Client: The chemical problem here is a helical surface crowded with acids and glutamines, with only small greasy patches between them. A binder has to pair those charges, satisfy the polar groups and still find something to pack against. The target is the flagellar protein FliT from Paenibacillus, possibly one domain of it.
Target sequence: MKSSAAENLLLELRDITRAISDLDLENEADYESLHSLQYDQAQLREQIDQLSQMKGFSYTESDKSILLECIELEKMNNEAFAQKRQAARMELNRINESRKSKNTYLGEYRQHVGYFIDSQQ
The binder is a nanobody, numbered straight along its chain.
Starting binder sequence: QVQLQESGGGLVQAGGSLRLSCVASGRITLGTRFVWFRQAPGKERKFVAAIYDDIDVYAESVKGRFTISRDNAKNTVHLQMNSLKPEDTAVYYCHSFNRDTNVRYWGKGTQVTVSS

Modelled complex:
């Protein structure tokens, strides 16, 4: 009974974590989805935490396997976010280097120079 | 095809009690989890209590004060809320989810207002 409830919650957590993996952070609508999905993760984690505190609770081997999958998905998401931040920083550096150069294309780079993305992402 | 309808909300003084009900119309699939969420003005909805089969869990902020229960004969889920505080003021939503069918339903919510 307890393990069946834990498996249900962990599978839902996995599904939400996979949905985060599928987001395109270049798309502004996906930022709202990211916020909503991360909030749903937090609500599920609270439910799982409360279940795990019950007397006699233990994770089954199936539960542990799903939890490991969730951990790996989170690692992949965090790596993808880090790569996105690194790519954004490299693009900002390229724009700044191009702006400092006097031998070129002021017209062609003004789209990039005038519209920096917030680096909080 | 499940429809959820909450009732039992209202105005109550701090320290008082309310009992919320969520009537599920239509067939309830085995393995469905029922969850009470609440949403205060200007905030995101937040987990309150959940019941799956015989297992009930609670958010820390309501533990010991709220009790979730299920009456399968009446297709009803209850939330008994005791020792109410002004911080419990919110719209309370009944939510159902079945992982095997991946089907979710939400009720329309019932307002609970706790005055000091």
């Amino acid at each position: 009974m307890k393990s069946s409830a834990a498996e249900n919650l962990l599978l839902e957590l996995r599904d939400i974590t996979r949905a985060i993996s599928d987001l395109d952070l270049e798309n502004e609508a996906d930022y709202e989805s990211l916020h909503s999905l991360q909030y749903d993760q937090a609500q599920l984690r609270e439910q799982i935490d409360q279940l795990s505190q019950m007397k006699g609770f233990s994770y089954t081997e199936s539960d542990k396997s799903i939890l490991l999958e969730c951990i790996e998905l989170e690692k992949m998401n965090n790596e993808a976010f880090a790569q996105k931040r690194q790519a954004a920083r490299m693009e900002l550096n390229r724009i700044n280097e191009s702006r400092k150069s006097k031998n070129t294309y002021l017209g062609e780079y003004r789209q990039h120079v005038g519209y920096f993305i917030d680096s909080q992402q | 095809q499940v429809q959820l309808q909450e009732s039992g909300g209202g105005l109550v003084q701090a320290g008082g009690s309310l009992r919320l009900s969520c009537v599920a119309s239509g067939r309830i699939t085995l393995g469905t989890r029922f969850v009470w969420f609440r949403q205060a003005p200007g905030k995101e909805r937040k987990f309150v209590a959940a019941i799956y089969d015989d297992i009930d869990v609670y958010a820390e902020s309501v533990k010991g004060r709220f009790t979730i229960s299920r009456d399968n004969a009446k297709n009803t889920v209850h939330l008994q809320m005791n020792s109410l505080k002004p911080e419990d003021t919110a719209v309370y939503y009944c939510h159902s989810f079945n992982r095997d069918t991946n089907v979710r339903y939400w009720g329309k919510g019932t307002q609970v207002t706790v005055s000091s």

Consultant: All that follows about structure and binding is computed, not measured, so whether any of these designs really binds is unknown. In the starting model, binder R33 and R104 both pair with target E12, F97 lies against E12, and R99 covers L11. Framework residues E44, R45 and F47 hold the stretch from H35 to Q47.

Client: Start with R104K, in CDR3. R104 forms a salt bridge with target E12. How should this variant rank against the baseline?

Consultant: Above it, by prediction, so R104K is carried forward. The contacts don't explain the gain: K104 keeps the positive charge, yet shows no steady contact with the target in this model.

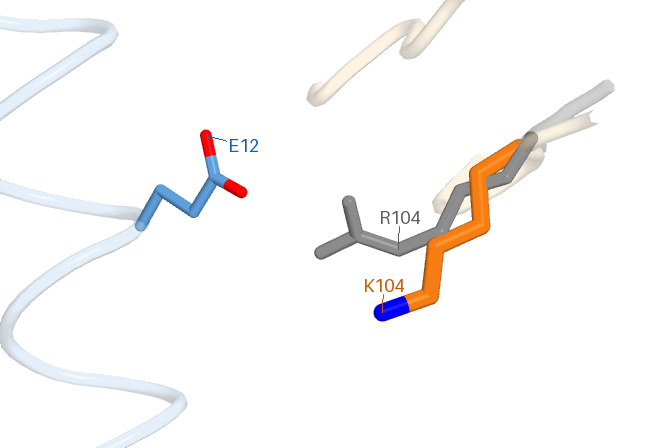
R104K beside target E12, with the old side chain gray, the new one orange and the target blue. Throughout, dashed lines are the polar contacts of just the one model drawn; the discussion ignores those that don't recur across predictions.

Client: Next is Y52H, in CDR2, where Y52 rests against target A5. Suppose I claim that this mutation impairs recognition of FliT. True?

Consultant: True, and by a wide margin in the predictions; the baseline stays. The variant gives no dependable model of the complex, so its new contacts can't be read. Histidine is smaller and more polar than tyrosine, which probably makes it a poorer cover for A5.

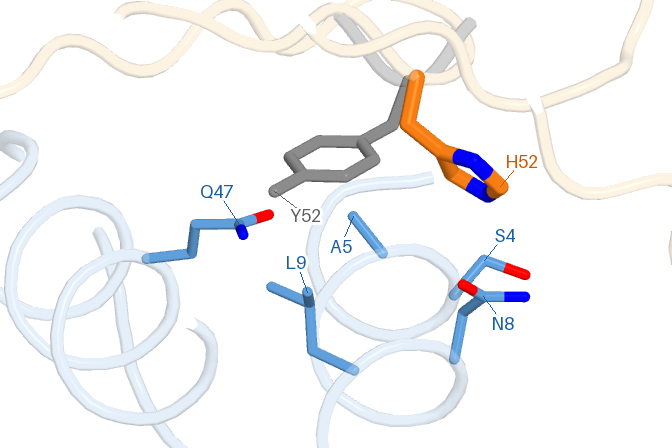
Y52H laid onto the baseline's pose, near target S4, A5, N8, L9 and Q47.

Client: I'd like to know how V35F+A59R compares with the baseline in affinity. V35 in CDR1 only grazes target Q47, and A59 in CDR2 only grazes E46.

Consultant: It is predicted to fall far short, and the baseline stands. No reliable placement emerges for either new side chain. Both are much larger than the ones they replace, so crowding is a plausible cause, but the pair can't show which mutation does the harm.

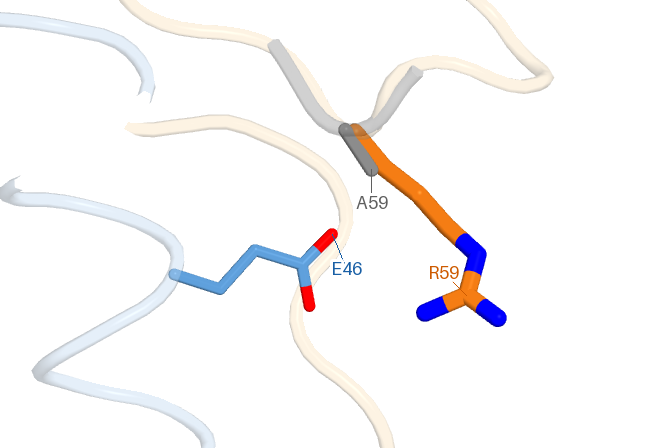
The A59R part of the variant laid onto the baseline's pose, near target E46.

Client: Now R99K, in CDR3. In the present baseline R99 lies against target L11, forms a salt bridge with D15 and sits close to R14, a like charge. Does binding get stronger with lysine there?

Consultant: No, it is expected to weaken severely, so R99 stays. The model of the variant is too uncertain to show what K99 touches. Since lysine keeps the charge, charge alone seems not to be enough; arginine's broader charged group may matter.

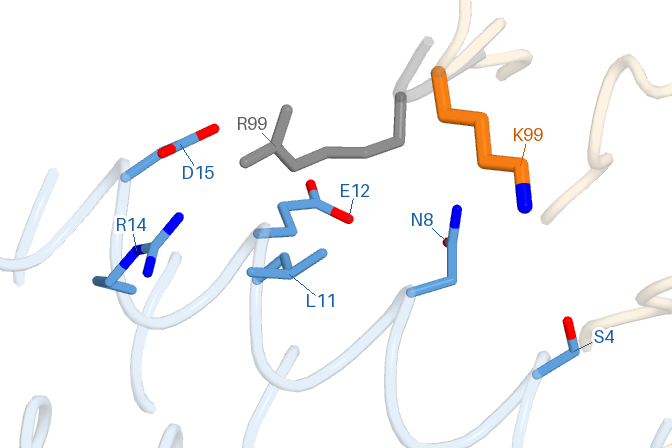
R99K laid onto the baseline's pose, near target S4, N8, L11, E12, R14 and D15.

Client: What is your verdict on Y58H: a help, a hindrance or neither? Y58 is in CDR2 and just brushes target Q50.

Consultant: Neither, really; predicted binding is about the same, and the baseline is kept. H58 still just brushes Q50, while R33 gains a hydrogen bond to target Q47. A side chain with so little contact probably has little to lose.

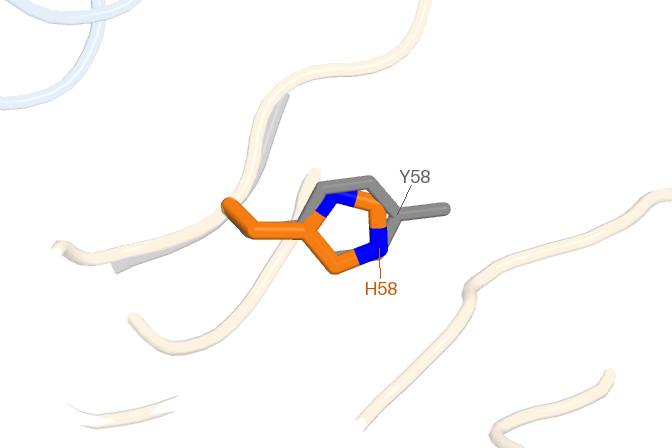
Y58H, with no target residue close enough to be drawn.

Client: Back to position 99 with R99Y, which replaces the same contacts to target L11 and D15 with an aromatic ring. Where does this variant rank?

Consultant: Far below the baseline in the predictions, so R99 remains. Again the complex isn't modelled with confidence. Tyrosine can lie against a greasy residue but has no positive charge to offer D15, which probably counts against it. Taken with R99K, this suggests that the site uses both arginine's charge and its shape.

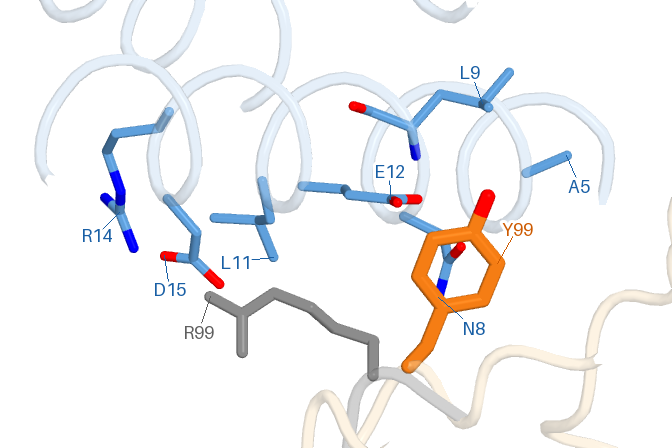
R99Y laid onto the baseline's pose, near target A5, N8, L9, L11, E12, R14 and D15.

Client: D53V is in CDR2. D53 has no steady contact with the target in this baseline. Would you agree that the mutation impairs recognition?

Consultant: Yes, recognition is predicted to be impaired, and badly; D53 is kept. The variant's pose is unreliable, and the baseline contacts don't account for so large a loss. What clearly changes is that a negative charge gives way to a greasy side chain.

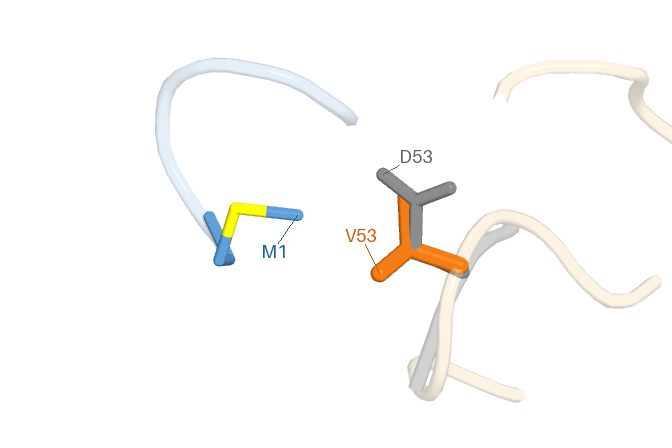
D53V laid onto the baseline's pose, near target M1.

Client: How does F97S compare with the baseline in affinity? F97, in CDR3, lies against target E12.

Consultant: It falls far short by prediction, and F97 stays. No trustworthy contacts can be given for S97. Serine is small and polar, so it probably can't replace the surface that the phenylalanine ring lays over E12.

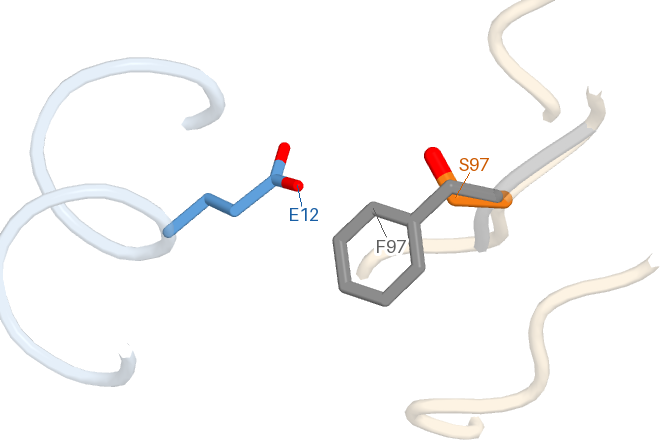
F97S laid onto the baseline's pose, near target E12.

Client: Would G31A, in CDR1, make binding stronger? G31 does no more than graze target N8.

Consultant: Yes, it is predicted to get stronger, and G31A joins R104K in the baseline. A31 grazes N8 just as glycine did, so direct contact doesn't explain the gain. Alanine is less flexible than glycine, which may steady the loop, but that is only a guess.

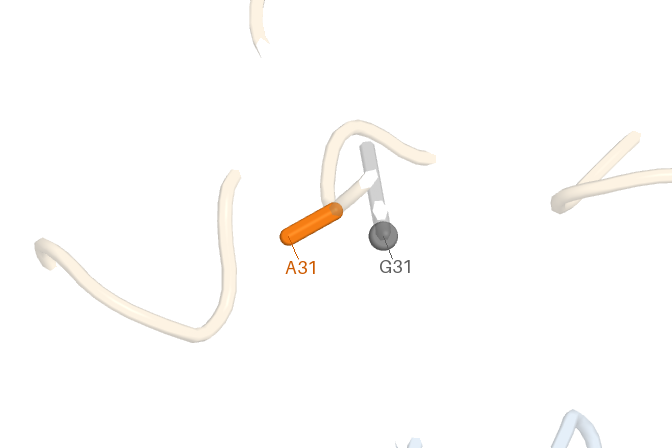
G31A, with no target residue close enough to be drawn.

Client: In this new baseline, D53 lies against target K2 and forms a salt bridge with it. Is D53Y a help, a hindrance or neither?

Consultant: A hindrance, and a large one in the predictions, so the baseline is unchanged. Y53 has no dependable modelled position. Tyrosine can't supply the negative charge that pairs with K2, a likely part of the loss.

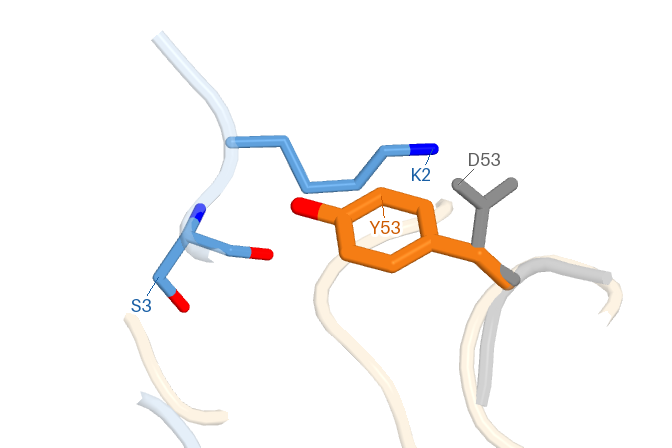
D53Y laid onto the baseline's pose, near target K2 and S3.

Client: A31L enlarges the CDR1 side chain that now grazes target N8. How does it rank against the baseline?

Consultant: Far below, according to the predictions; A31 is kept. L31 makes no steady contact itself, and its neighbors suffer: Y52 no longer rests against target S3, and D53 loses both its packing and its salt bridge with K2. Leucine's extra bulk probably disturbs the neighboring CDR2 contacts.

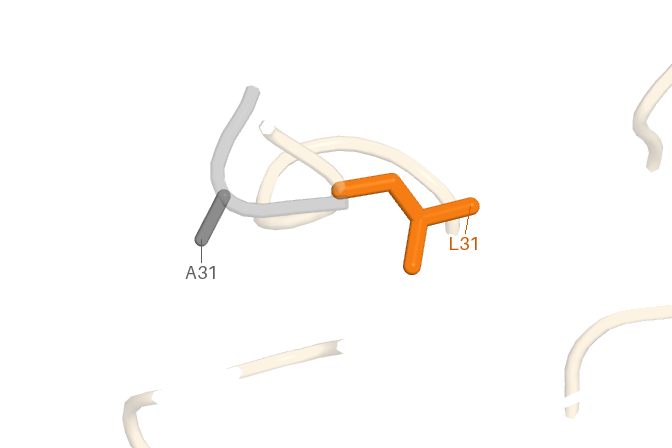
A31L, with no target residue close enough to be drawn.

Client: Y52 now hydrogen-bonds to both the side chain and the backbone of target S3, and rests against S3, S4, A5 and N8. Does Y52L impair recognition: true or false?

Consultant: True; binding is predicted to be worse, though not as drastically as with Y52H. The baseline holds. L52 still covers A5 and N8, but both hydrogen bonds to S3 are gone, and I55 loses its contact with M54. Leucine can be greasy cover, but it has no polar group to serve S3.

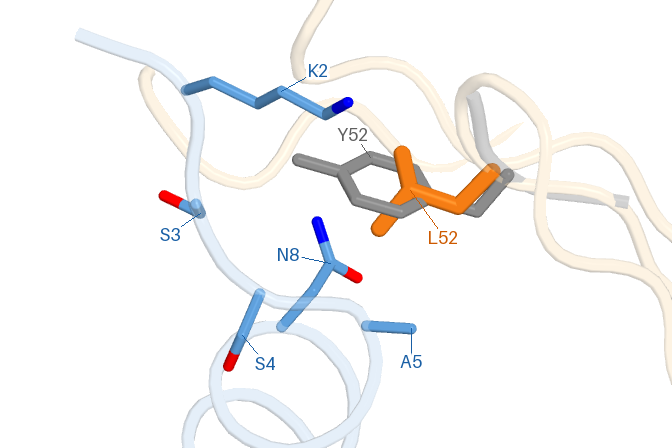
Y52L near target K2, S3, S4, A5 and N8.

Client: I also want to know how R33D compares in affinity. R33, in CDR1, hydrogen-bonds to target N8, lies against L9 and forms a salt bridge with E12.

Consultant: It is predicted to be far weaker, so R33 stays. The new contacts can't be read with confidence. The likely reason is simple: aspartate puts a negative charge where arginine's positive one met the acid E12.

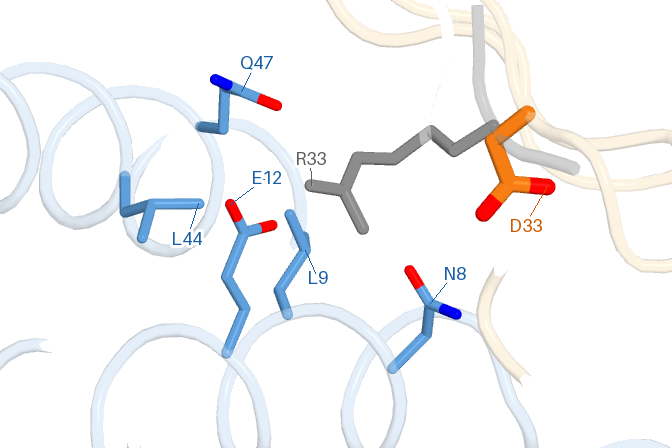
R33D laid onto the baseline's pose, near target N8, L9, E12, L44 and Q47.

Client: Y52H can be tried again, now that the baseline carries G31A and Y52 has its fuller set of contacts with S3, S4, A5 and N8. Does binding get stronger this time?

Consultant: No, it is again expected to weaken greatly, and Y52 is retained. The complex is still not modelled reliably. Histidine is polar, but its smaller ring probably can't match tyrosine's combination of cover and reach.

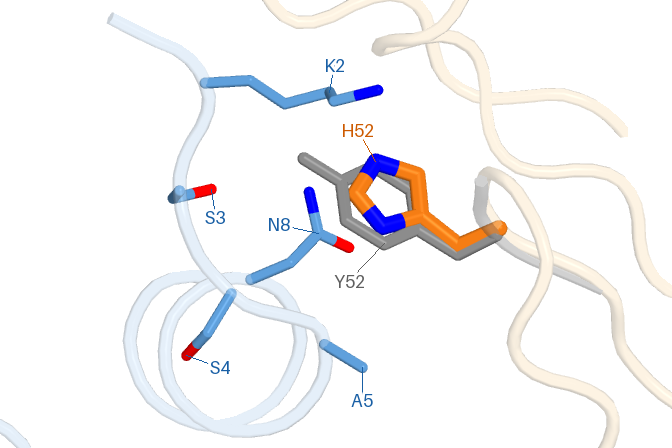
Y52H laid onto the newer baseline's pose, near target K2, S3, S4, A5 and N8.

Client: What about Y52H+K104A? Y52 has the contacts just described, and K104 in this baseline forms a salt bridge with target E12. Help, hindrance or neither?

Consultant: A hindrance, with a large predicted loss; neither mutation is carried forward. No firm contacts can be assigned to H52 or A104. Y52H is just as damaging in its own right, so this variant says little about K104A, although alanine does give up the charge facing E12.

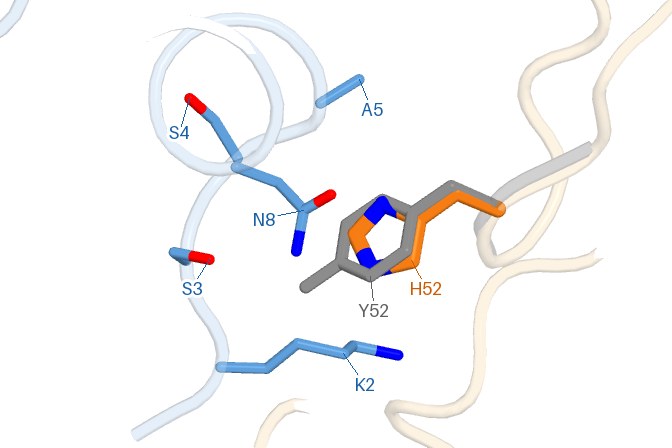
The Y52H part of the variant laid onto the baseline's pose, near target K2, S3, S4, A5 and N8.

Client: R99K also deserves a second look in the newer baseline, where R99 still covers target L11, pairs with D15 and sits near R14. Where does it rank?

Consultant: Far below the baseline once more, by prediction, and R99 stays. K99 has no settled place in the model. The earlier inference holds: a positive charge by itself doesn't seem to replace arginine.

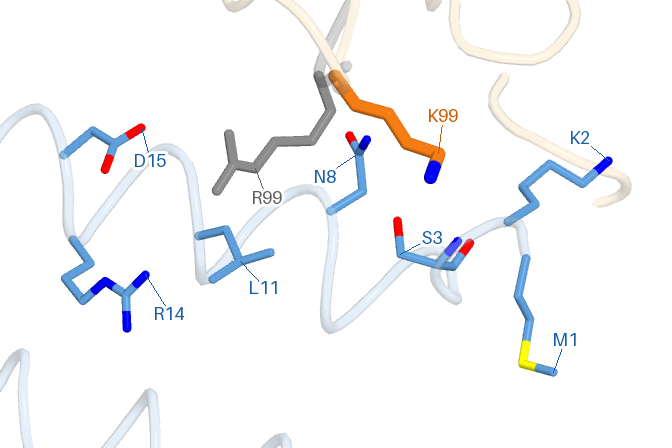
R99K laid onto the newer baseline's pose, near target M1, K2, S3, N8, L11, R14 and D15.

Client: D53I removes the side chain that lies against target K2 and pairs with its charge. Does recognition suffer, or is that claim false?

Consultant: It suffers, severely, in the predictions, and D53 is kept. I53 can't be placed with confidence. Like valine and tyrosine before it, isoleucine carries no negative charge for K2, which is the probable weakness.

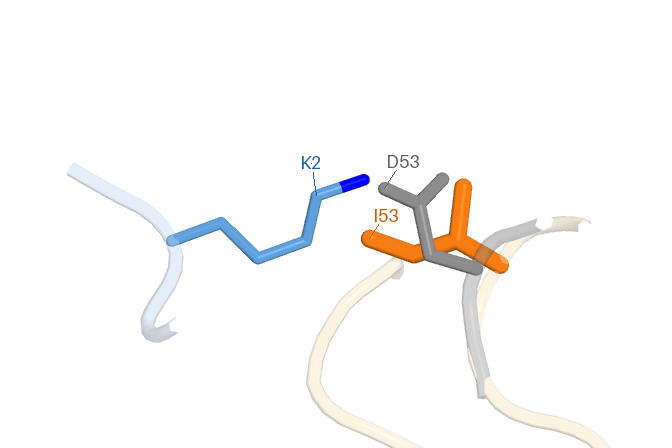
D53I laid onto the baseline's pose, near target K2.

Client: How does N102V+K104Q compare with the baseline in affinity? Both sit in CDR3: N102 grazes target D15, and K104 forms its salt bridge with E12.

Consultant: It is predicted to fall far short, so both residues stay. The model gives no dependable contacts for either replacement. Glutamine is uncharged and can't form the salt bridge with E12, which may contribute, but the two mutations aren't separated.

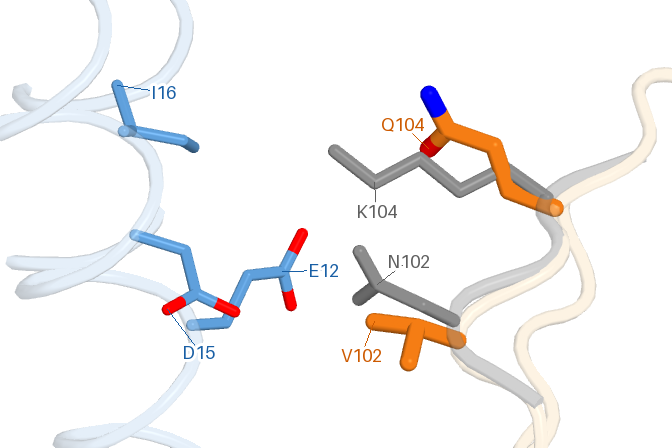
N102V+K104Q laid onto the baseline's pose, near target E12, D15 and I16.

Client: Consider A50L+I55V, both in CDR2. A50 only grazes target Q47, while I55 rests against A5 and M54. Does binding get stronger with the pair?

Consultant: Yes, it is predicted to get stronger, and both mutations enter the baseline. L50 now lies against L9 and Q47, while V55 keeps A5 but gives up M54. The larger greasy side chain at 50 probably adds useful cover, but the share owed to each mutation is unknown.

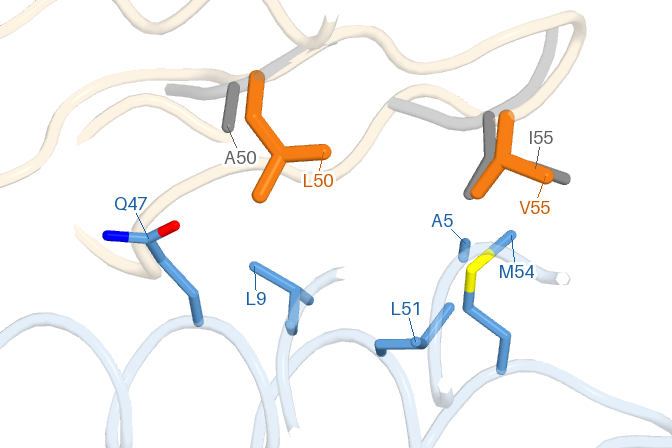
A50L+I55V near target A5, L9, Q47, L51 and M54.

Client: Which design is the overall best, and what does it carry?

Consultant: It is this last baseline, with G31A, A50L, I55V and R104K, and it is predicted to bind far better than the start.
Final binder sequence: QVQLQESGGGLVQAGGSLRLSCVASGRITLATRFVWFRQAPGKERKFVALIYDDVDVYAESVKGRFTISRDNAKNTVHLQMNSLKPEDTAVYYCHSFNRDTNVKYWGKGTQVTVSS

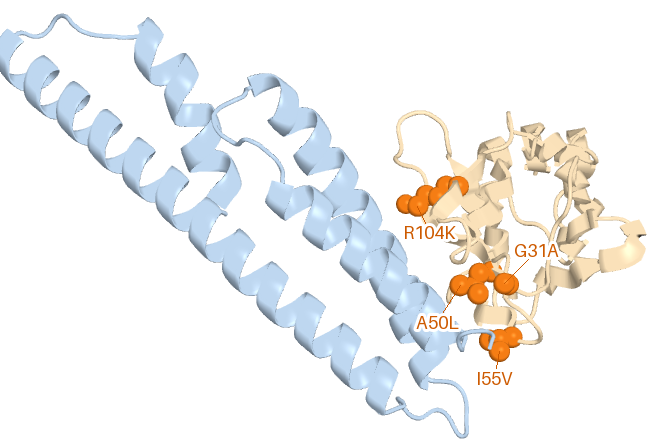
The whole final complex, with the target pale blue, the binder pale orange and the side chains that differ from the start as orange spheres.

Client: So what does this target want from a binder?

Consultant: The predictions favor charges matched to their partners. Position 33 wants arginine for E12, N8 and L9; aspartate is the wrong charge. Position 99 also wants arginine, over L11 and beside D15, and neither lysine nor tyrosine stands in for it. Position 53 wants aspartate, which pairs with K2 in the final model; valine, tyrosine and isoleucine all cost dearly. At 104, lysine is favored over arginine and meets E12 in the final model. Alanine and glutamine there were tried only alongside other mutations, so their own effects remain open.

Client: And the uncharged positions?

Consultant: Position 97 favors a broad aromatic ring against E12, not a small polar serine. Position 52 favors tyrosine over S4, A5 and N8: leucine loses ground, and histidine loses far more. Position 31 should stay small, with alanine preferred to glycine and leucine to be avoided. Leucine at 50 and valine at 55 are favored as a pair, against L9, Q47 and A5. Position 58 tolerates histidine. Avoid combining phenylalanine at 35 with arginine at 59, though which one hurts is unresolved. The framework contacts, such as F47 on Q43, E46 and Q47, run through the final model too, but no mutation tests them. In short, keep the charged partners exact, cover the small greasy patches, and don't add bulk at 31.